Engineer: An aspartate in the middle of an acidic helical stretch marks this site on TsaE, a tRNA threonylcarbamoyladenosine biosynthesis protein from a Chloroflexota bacterium.

The target is: MGTVHLEITTHSPEQTQEVGSSLGKLARIGDSIFLIGNLGAGKTCFTQGFAWGTGFDGYASSPSFVLVKEYDGRLKVYHIDFYRLDNIEEISELGIDDMMEEGVCVIEWADKAFDSLPQEHLLISFEHLAENERCLRFEPNGNRYQYITDKMREKWNSQ

The starting antibody Fv is: VH: QVQLVESGPALVKPTQTLTLTCSFSGFSLLLKYMSVSWIRQPPGKALEWLALIRLLGKQNYSSSLKTRLTISKDTSKSQVVLTMTNMDPVDTATYYCARNGFKLSRGSSYFGLWGRGTLVTVSS VL: QPVLTQPPSASGTPGQRVTISCSGSSSNIRRFGISWYQQVPGTAPKLLIYGNNKRSSGVPDRFSGSKSATSASLAISGLQSEDEADYYCAARESRRRRTYVFGGGTKLTVL

With each chain numbered sequentially, that aspartate is target D98. What surrounds it?

Analyst: Heavy S35, heavy R54 and light R98 form polar contacts with it, and heavy L55 packs against it. Nearby, heavy Y33 lies against a largely hydrophobic patch, while CDR-H3 reaches from target S92 toward P118. Every structure here is computed, and each outcome reflects how a prediction rates that variant's interface, with nothing measured.

Engineer: What does heavy Y110R do in CDR-H3?

Analyst: It ranks worse. Arginine keeps the tyrosine's hydrogen bond to target S92, but heavy K103 loses its links to target D115 and S116, and heavy Y33 leaves target L94. The cost may be indirect, and the contacts don't establish its cause.

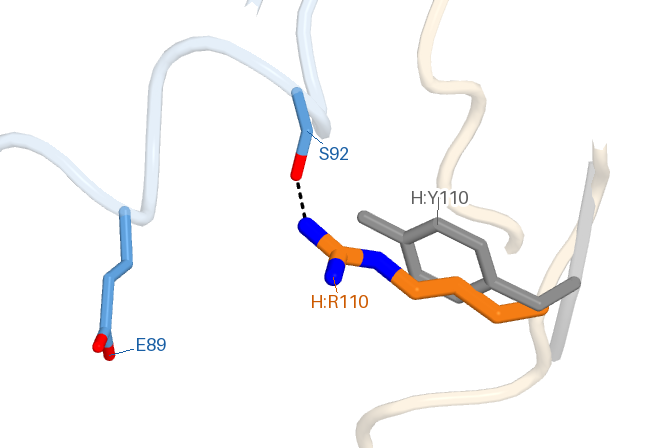
Heavy Y110R beside target E89 and S92, with the old side chain gray, the new one orange and target residues blue. Each close-up shows one of several predicted models, with close polar atoms joined by dashes; the text follows the consensus of the predictions, so the two can differ.

Engineer: And heavy R99K+G101I+L104A, all in CDR-H3?

Analyst: That trial ranks far worse, with no reliable pose. In the parent sequence, R99 pairs with target E93, G101 grazes S92, and L104 packs against target I96, D97, L117 and P118. Alanine would give up much of that packing, but no single replacement can take the blame.

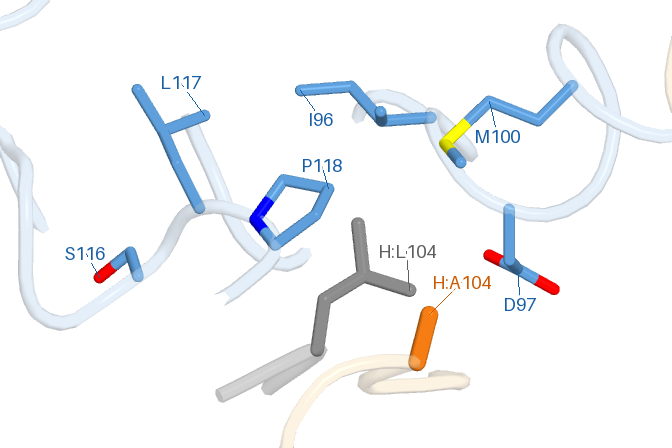
Heavy L104A with target I96, D97, M100, S116, L117 and P118.

Engineer: What about heavy R54G in CDR-H2?

Analyst: Far worse, and the complex can't be placed with confidence. The arginine lies against target D98 and forms salt bridges with D98 and E101. Glycine offers neither charge nor bulk, so it probably removes an anchor on the acidic helix.

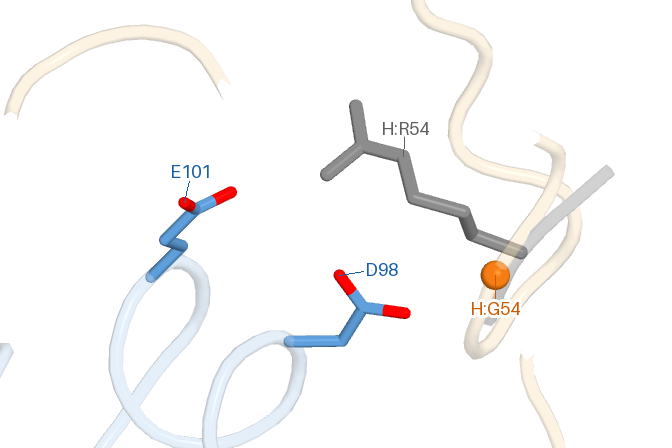
Heavy R54G with target D98 and E101.

Engineer: How does heavy K32R+F102H+S105K fare?

Analyst: It ranks about the same, so the parent sequence stays. In CDR-H1, R32 keeps the salt bridge to target E70 but approaches the like charge of target K76. In CDR-H3, H102 retains the phenylalanine's contacts and adds a hydrogen bond to target D97. K105 trades serine's hydrogen bond to the target D115 backbone for a salt bridge with D115, which heavy K103 loses. Gains and losses may cancel.

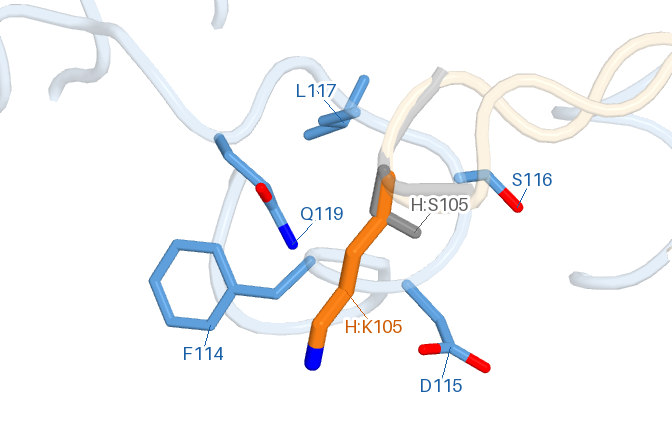
Heavy S105K with target F114, D115, S116, L117 and Q119.

Engineer: What happens with heavy Y33W in CDR-H1?

Analyst: The variant ranks worse. Tyrosine packs against target V68, E70, Y78, L94 and M99 and hydrogen-bonds to E70. Tryptophan keeps most of the packing but loses L94 and the E70 hydrogen bond, while heavy K58 parts from target E101. The patch seems to suit tyrosine's shape and hydroxyl.

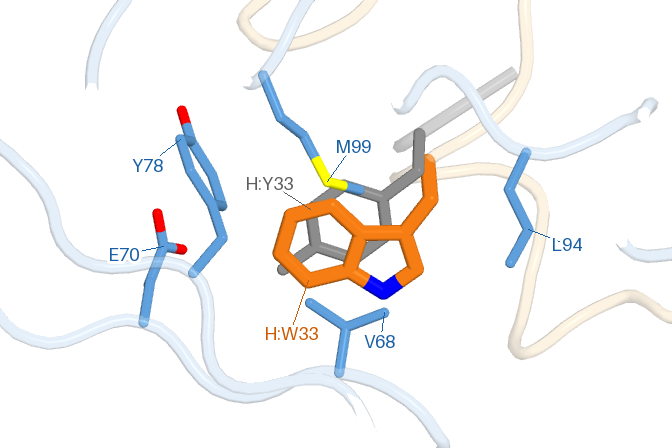
Heavy Y33W with target V68, E70, Y78, L94 and M99.

Engineer: And heavy L30F, in the same loop?

Analyst: Its rank is essentially unchanged, and leucine stays. Leucine rests on target L67, and phenylalanine reaches L94 as well. Either hydrophobic side chain apparently serves here, with no benefit from the added contact.

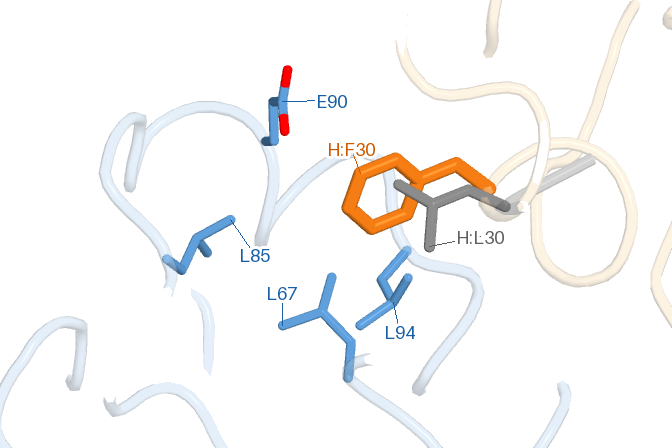
Heavy L30F with target L67, L85, E90 and L94.

Engineer: What does heavy Y33H give?

Analyst: It ranks far worse and yields no dependable pose. Histidine is aromatic, but smaller and more polar than tyrosine. It probably can't both cover target V68, Y78, L94 and M99 and reach E70.

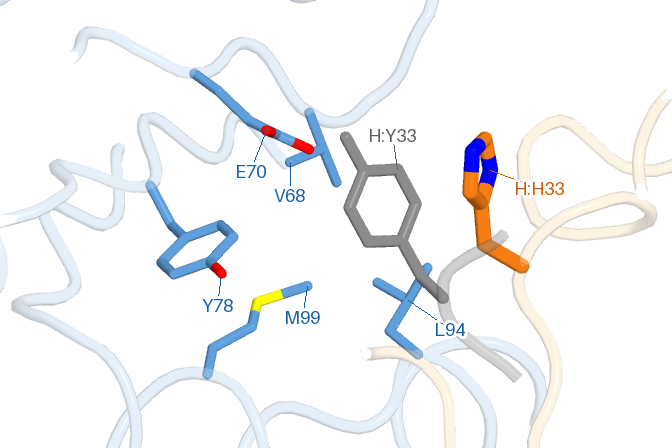
Heavy Y33H laid onto the earlier design's pose, with target V68, E70, Y78, L94 and M99.

Engineer: How about heavy L56R in CDR-H2?

Analyst: This ranks better and becomes the parent sequence. Leucine only packs against target E102, whereas arginine keeps that packing and adds a salt bridge to it. The favorable pairing appears to outweigh the nearby positive charge of target K76.

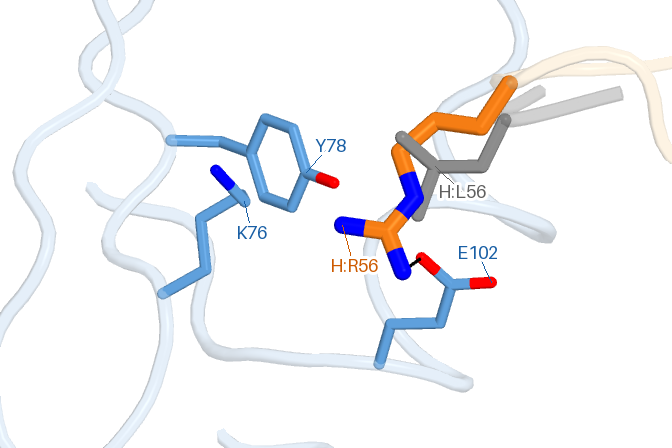
Heavy L56R with target K76, Y78 and E102.

Engineer: On that parent sequence, what does heavy F27D+Y33H+L104T do?

Analyst: It ranks far worse, without a trustworthy pose. F27 in CDR-H1 brushes target E90, so aspartate would put one acid near another. Threonine would shrink the side chain that packs against target I96, M100 and L117. Y33H alone already loses the pose, so the other replacements can't be judged.

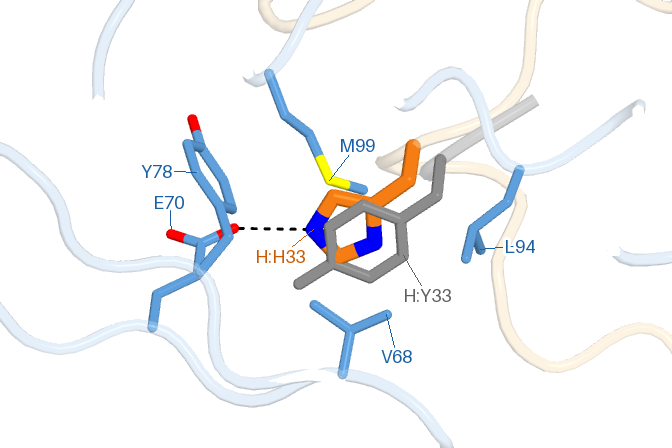
Heavy Y33H with target V68, E70, Y78, L94 and M99.

Engineer: And heavy R56D?

Analyst: The ranking is far worse, and no pose is convincing. Aspartate would turn the attraction to target E102 into repulsion, which nearby target K76 seemingly can't offset. Positive ranks above neutral here, and neutral above negative, suggesting that the acidic surroundings dominate.

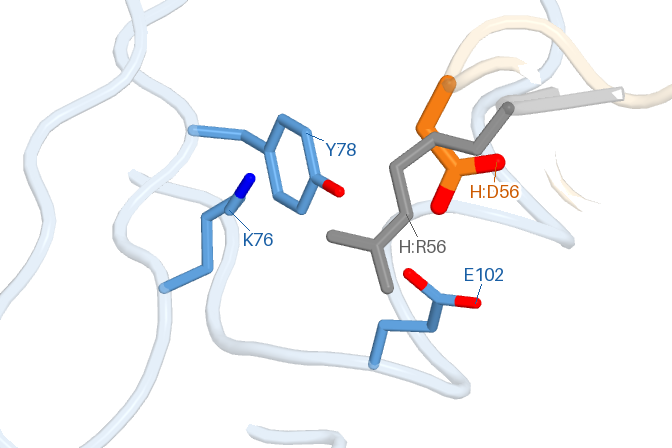
Heavy R56D with target K76, Y78 and E102.

Engineer: What comes of heavy L104F in CDR-H3?

Analyst: It ranks better and is carried forward alongside R56. Phenylalanine keeps leucine's packing on target I96, D97, M100, L117 and P118 and adds S116. Neighboring heavy S105 shifts its backbone hydrogen bonding from target L117 and Q119 to D115. The ring probably fills this largely hydrophobic pocket more completely, though the shift may also contribute.

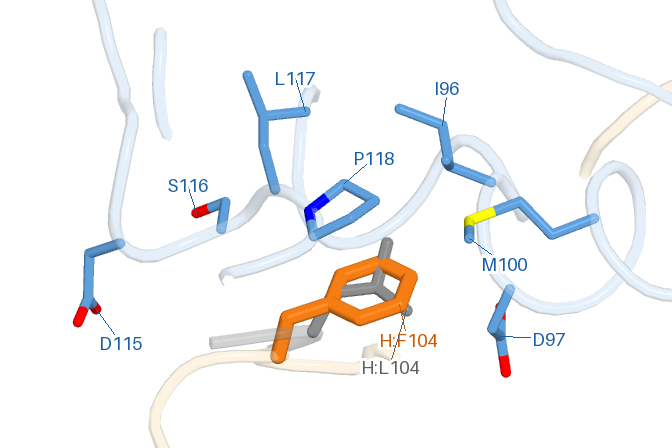
Heavy L104F with target I96, D97, M100, D115, S116, L117 and P118.

Engineer: How does heavy R106Y do, further along that loop?

Analyst: It ranks level with the parent sequence and isn't kept. Arginine has no persistent target contact, and tyrosine only skims target D115. Heavy K103 loses its salt bridge to D115 without evident cost. Position 106 looks peripheral.

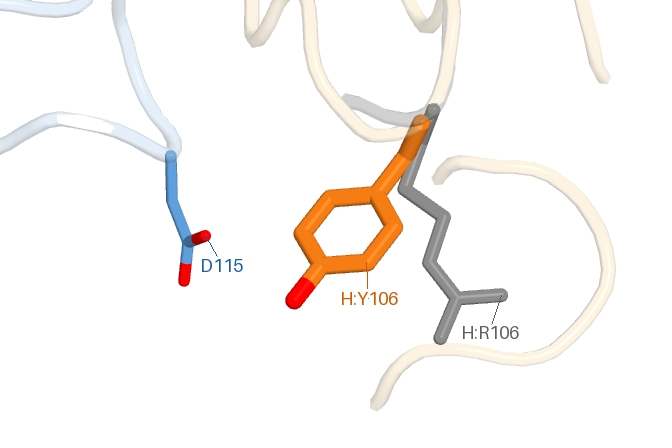
Heavy R106Y with target D115.

Engineer: What about heavy K32R alone?

Analyst: The rank holds steady, so lysine remains. Both side chains pair with target E70, but arginine comes close to target K76, and heavy R56 loses contacts it makes in this parent sequence with target E70, K76 and Y78. Either positive residue seems adequate.

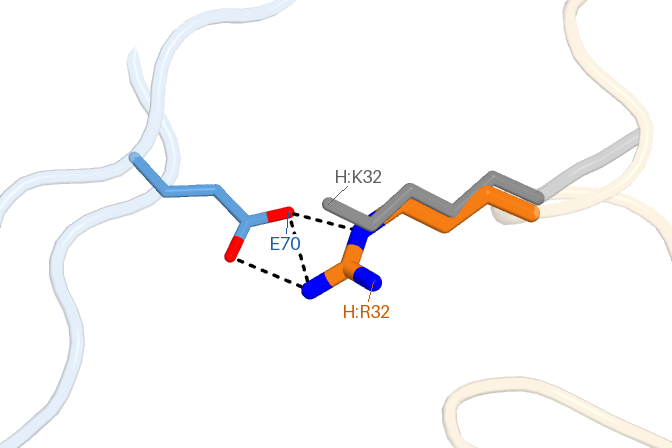
Heavy K32R with target E70.

Engineer: And heavy S105K alone?

Analyst: It ranks about the same, and serine stays. Lysine still packs against target D115 and Q119 but gives up serine's hydrogen bonds to D115. It forms no salt bridge this time, and heavy K103 loses its own. The contacts don't explain why those losses go unpenalized.

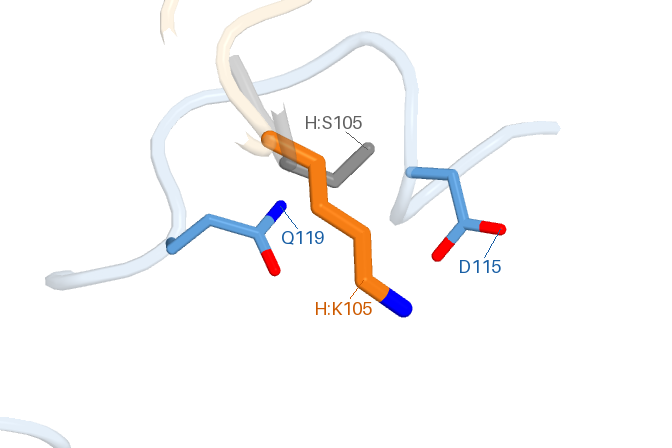
Heavy S105K with target D115 and Q119.

Engineer: What does heavy G101K do in CDR-H3?

Analyst: It ranks no better or worse and isn't adopted. Glycine hardly meets target S92 and E93, while lysine packs against both and forms a salt bridge with E93. Heavy Y110 loses its hydrogen bond to S92. Heavy R99 already pairs with E93 in the parent sequence, so another positive partner may add little.

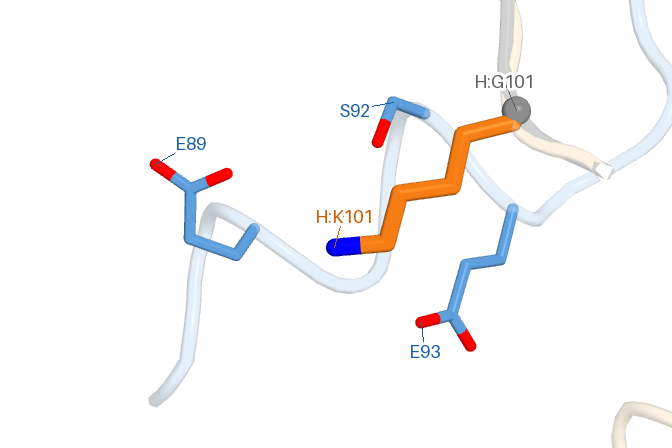
Heavy G101K with target E89, S92 and E93.

Engineer: How does heavy Y33G fare?

Analyst: Far worse. Glycine merely grazes target E93, L94 and G95, and the ring's packing and hydrogen bond to target E70 are gone. Taken with tryptophan and histidine, this suggests that the patch needs a large ring and is best matched by tyrosine.

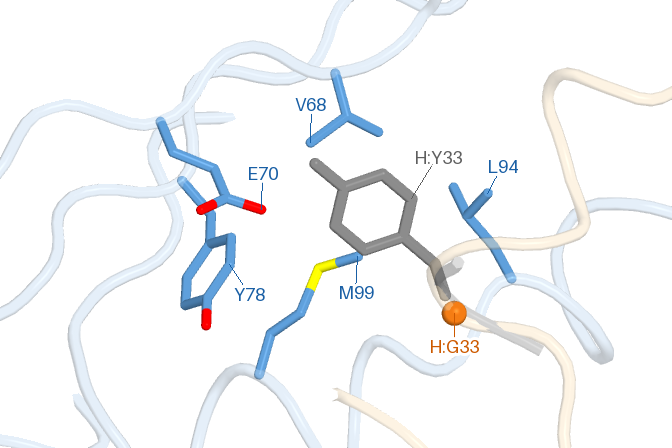
Heavy Y33G with target V68, E70, Y78, L94 and M99.

Engineer: And heavy R99S+G101K+F102H in CDR-H3?

Analyst: The combination ranks better and becomes the parent sequence. S99 hydrogen-bonds to target E93 in place of arginine's salt bridge. K101 packs against target S92 and E93 and now reaches E89, with a salt bridge and a hydrogen bond to its backbone. H102 keeps phenylalanine's backbone bond to target S92 and packing on D97.

Elsewhere, heavy S28 gains a backbone hydrogen bond to target E90 and heavy M34 packs against E93, while heavy Y110 lets go of S92. The smaller serine may let both loops settle differently. G101K alone makes no difference, though, and neither other replacement is isolated, so the credit belongs to the set.

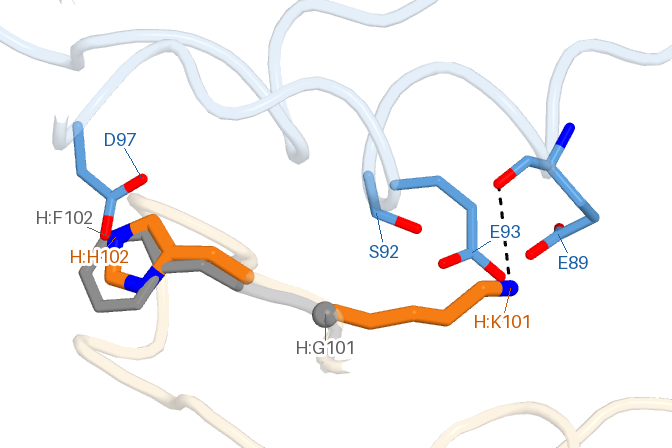
Heavy F102H and G101K with target E89, S92, E93 and D97.

Engineer: Which design is best overall?

Analyst: The one carrying heavy L56R+R99S+G101K+F102H+L104F, with the light chain unchanged. It ranks far better than the start, and its predicted interface is confident.

Its sequence is: VH: QVQLVESGPALVKPTQTLTLTCSFSGFSLLLKYMSVSWIRQPPGKALEWLALIRLRGKQNYSSSLKTRLTISKDTSKSQVVLTMTNMDPVDTATYYCASNKHKFSRGSSYFGLWGRGTLVTVSS VL: QPVLTQPPSASGTPGQRVTISCSGSSSNIRRFGISWYQQVPGTAPKLLIYGNNKRSSGVPDRFSGSKSATSASLAISGLQSEDEADYYCAARESRRRRTYVFGGGTKLTVL

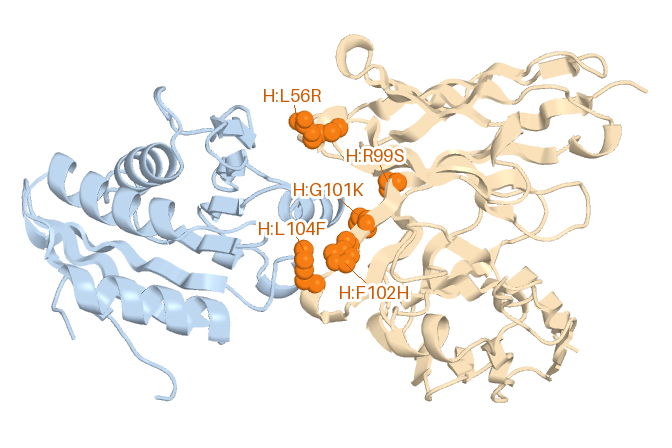
The whole final complex, with the target pale blue, the binder pale orange and side chains that differ from the start as orange spheres.

Engineer: What does this target want from a binder?

Analyst: The predictions favor positive side chains along the acidic helix, with aromatic rings on the hydrophobic surfaces beside it. Arginine suits heavy 54, facing target D98 and E101, and heavy 56, facing E102. Heavy K58 and light R98 also pair with this stretch, though neither is varied. Heavy 33 wants tyrosine, to cover target V68, Y78, L94 and M99 and hydrogen-bond to E70. Heavy 104 prefers phenylalanine to leucine against target I96, M100, L117 and P118. Near target E89 to E93, heavy S99, K101 and H102 are favored together.

Heavy 30, 32, 105 and 106 tolerate the replacements tried, without gain. The predictions argue against any tested substitute for heavy Y33, glycine at heavy 54 and an acid at heavy 56. Small residues at heavy 104 are suspect, although they appear only in combinations. Extra positive charge isn't enough by itself, as heavy Y110R and S105K show. It seems to help where it reaches an acid that needs a partner and leaves the main packing intact.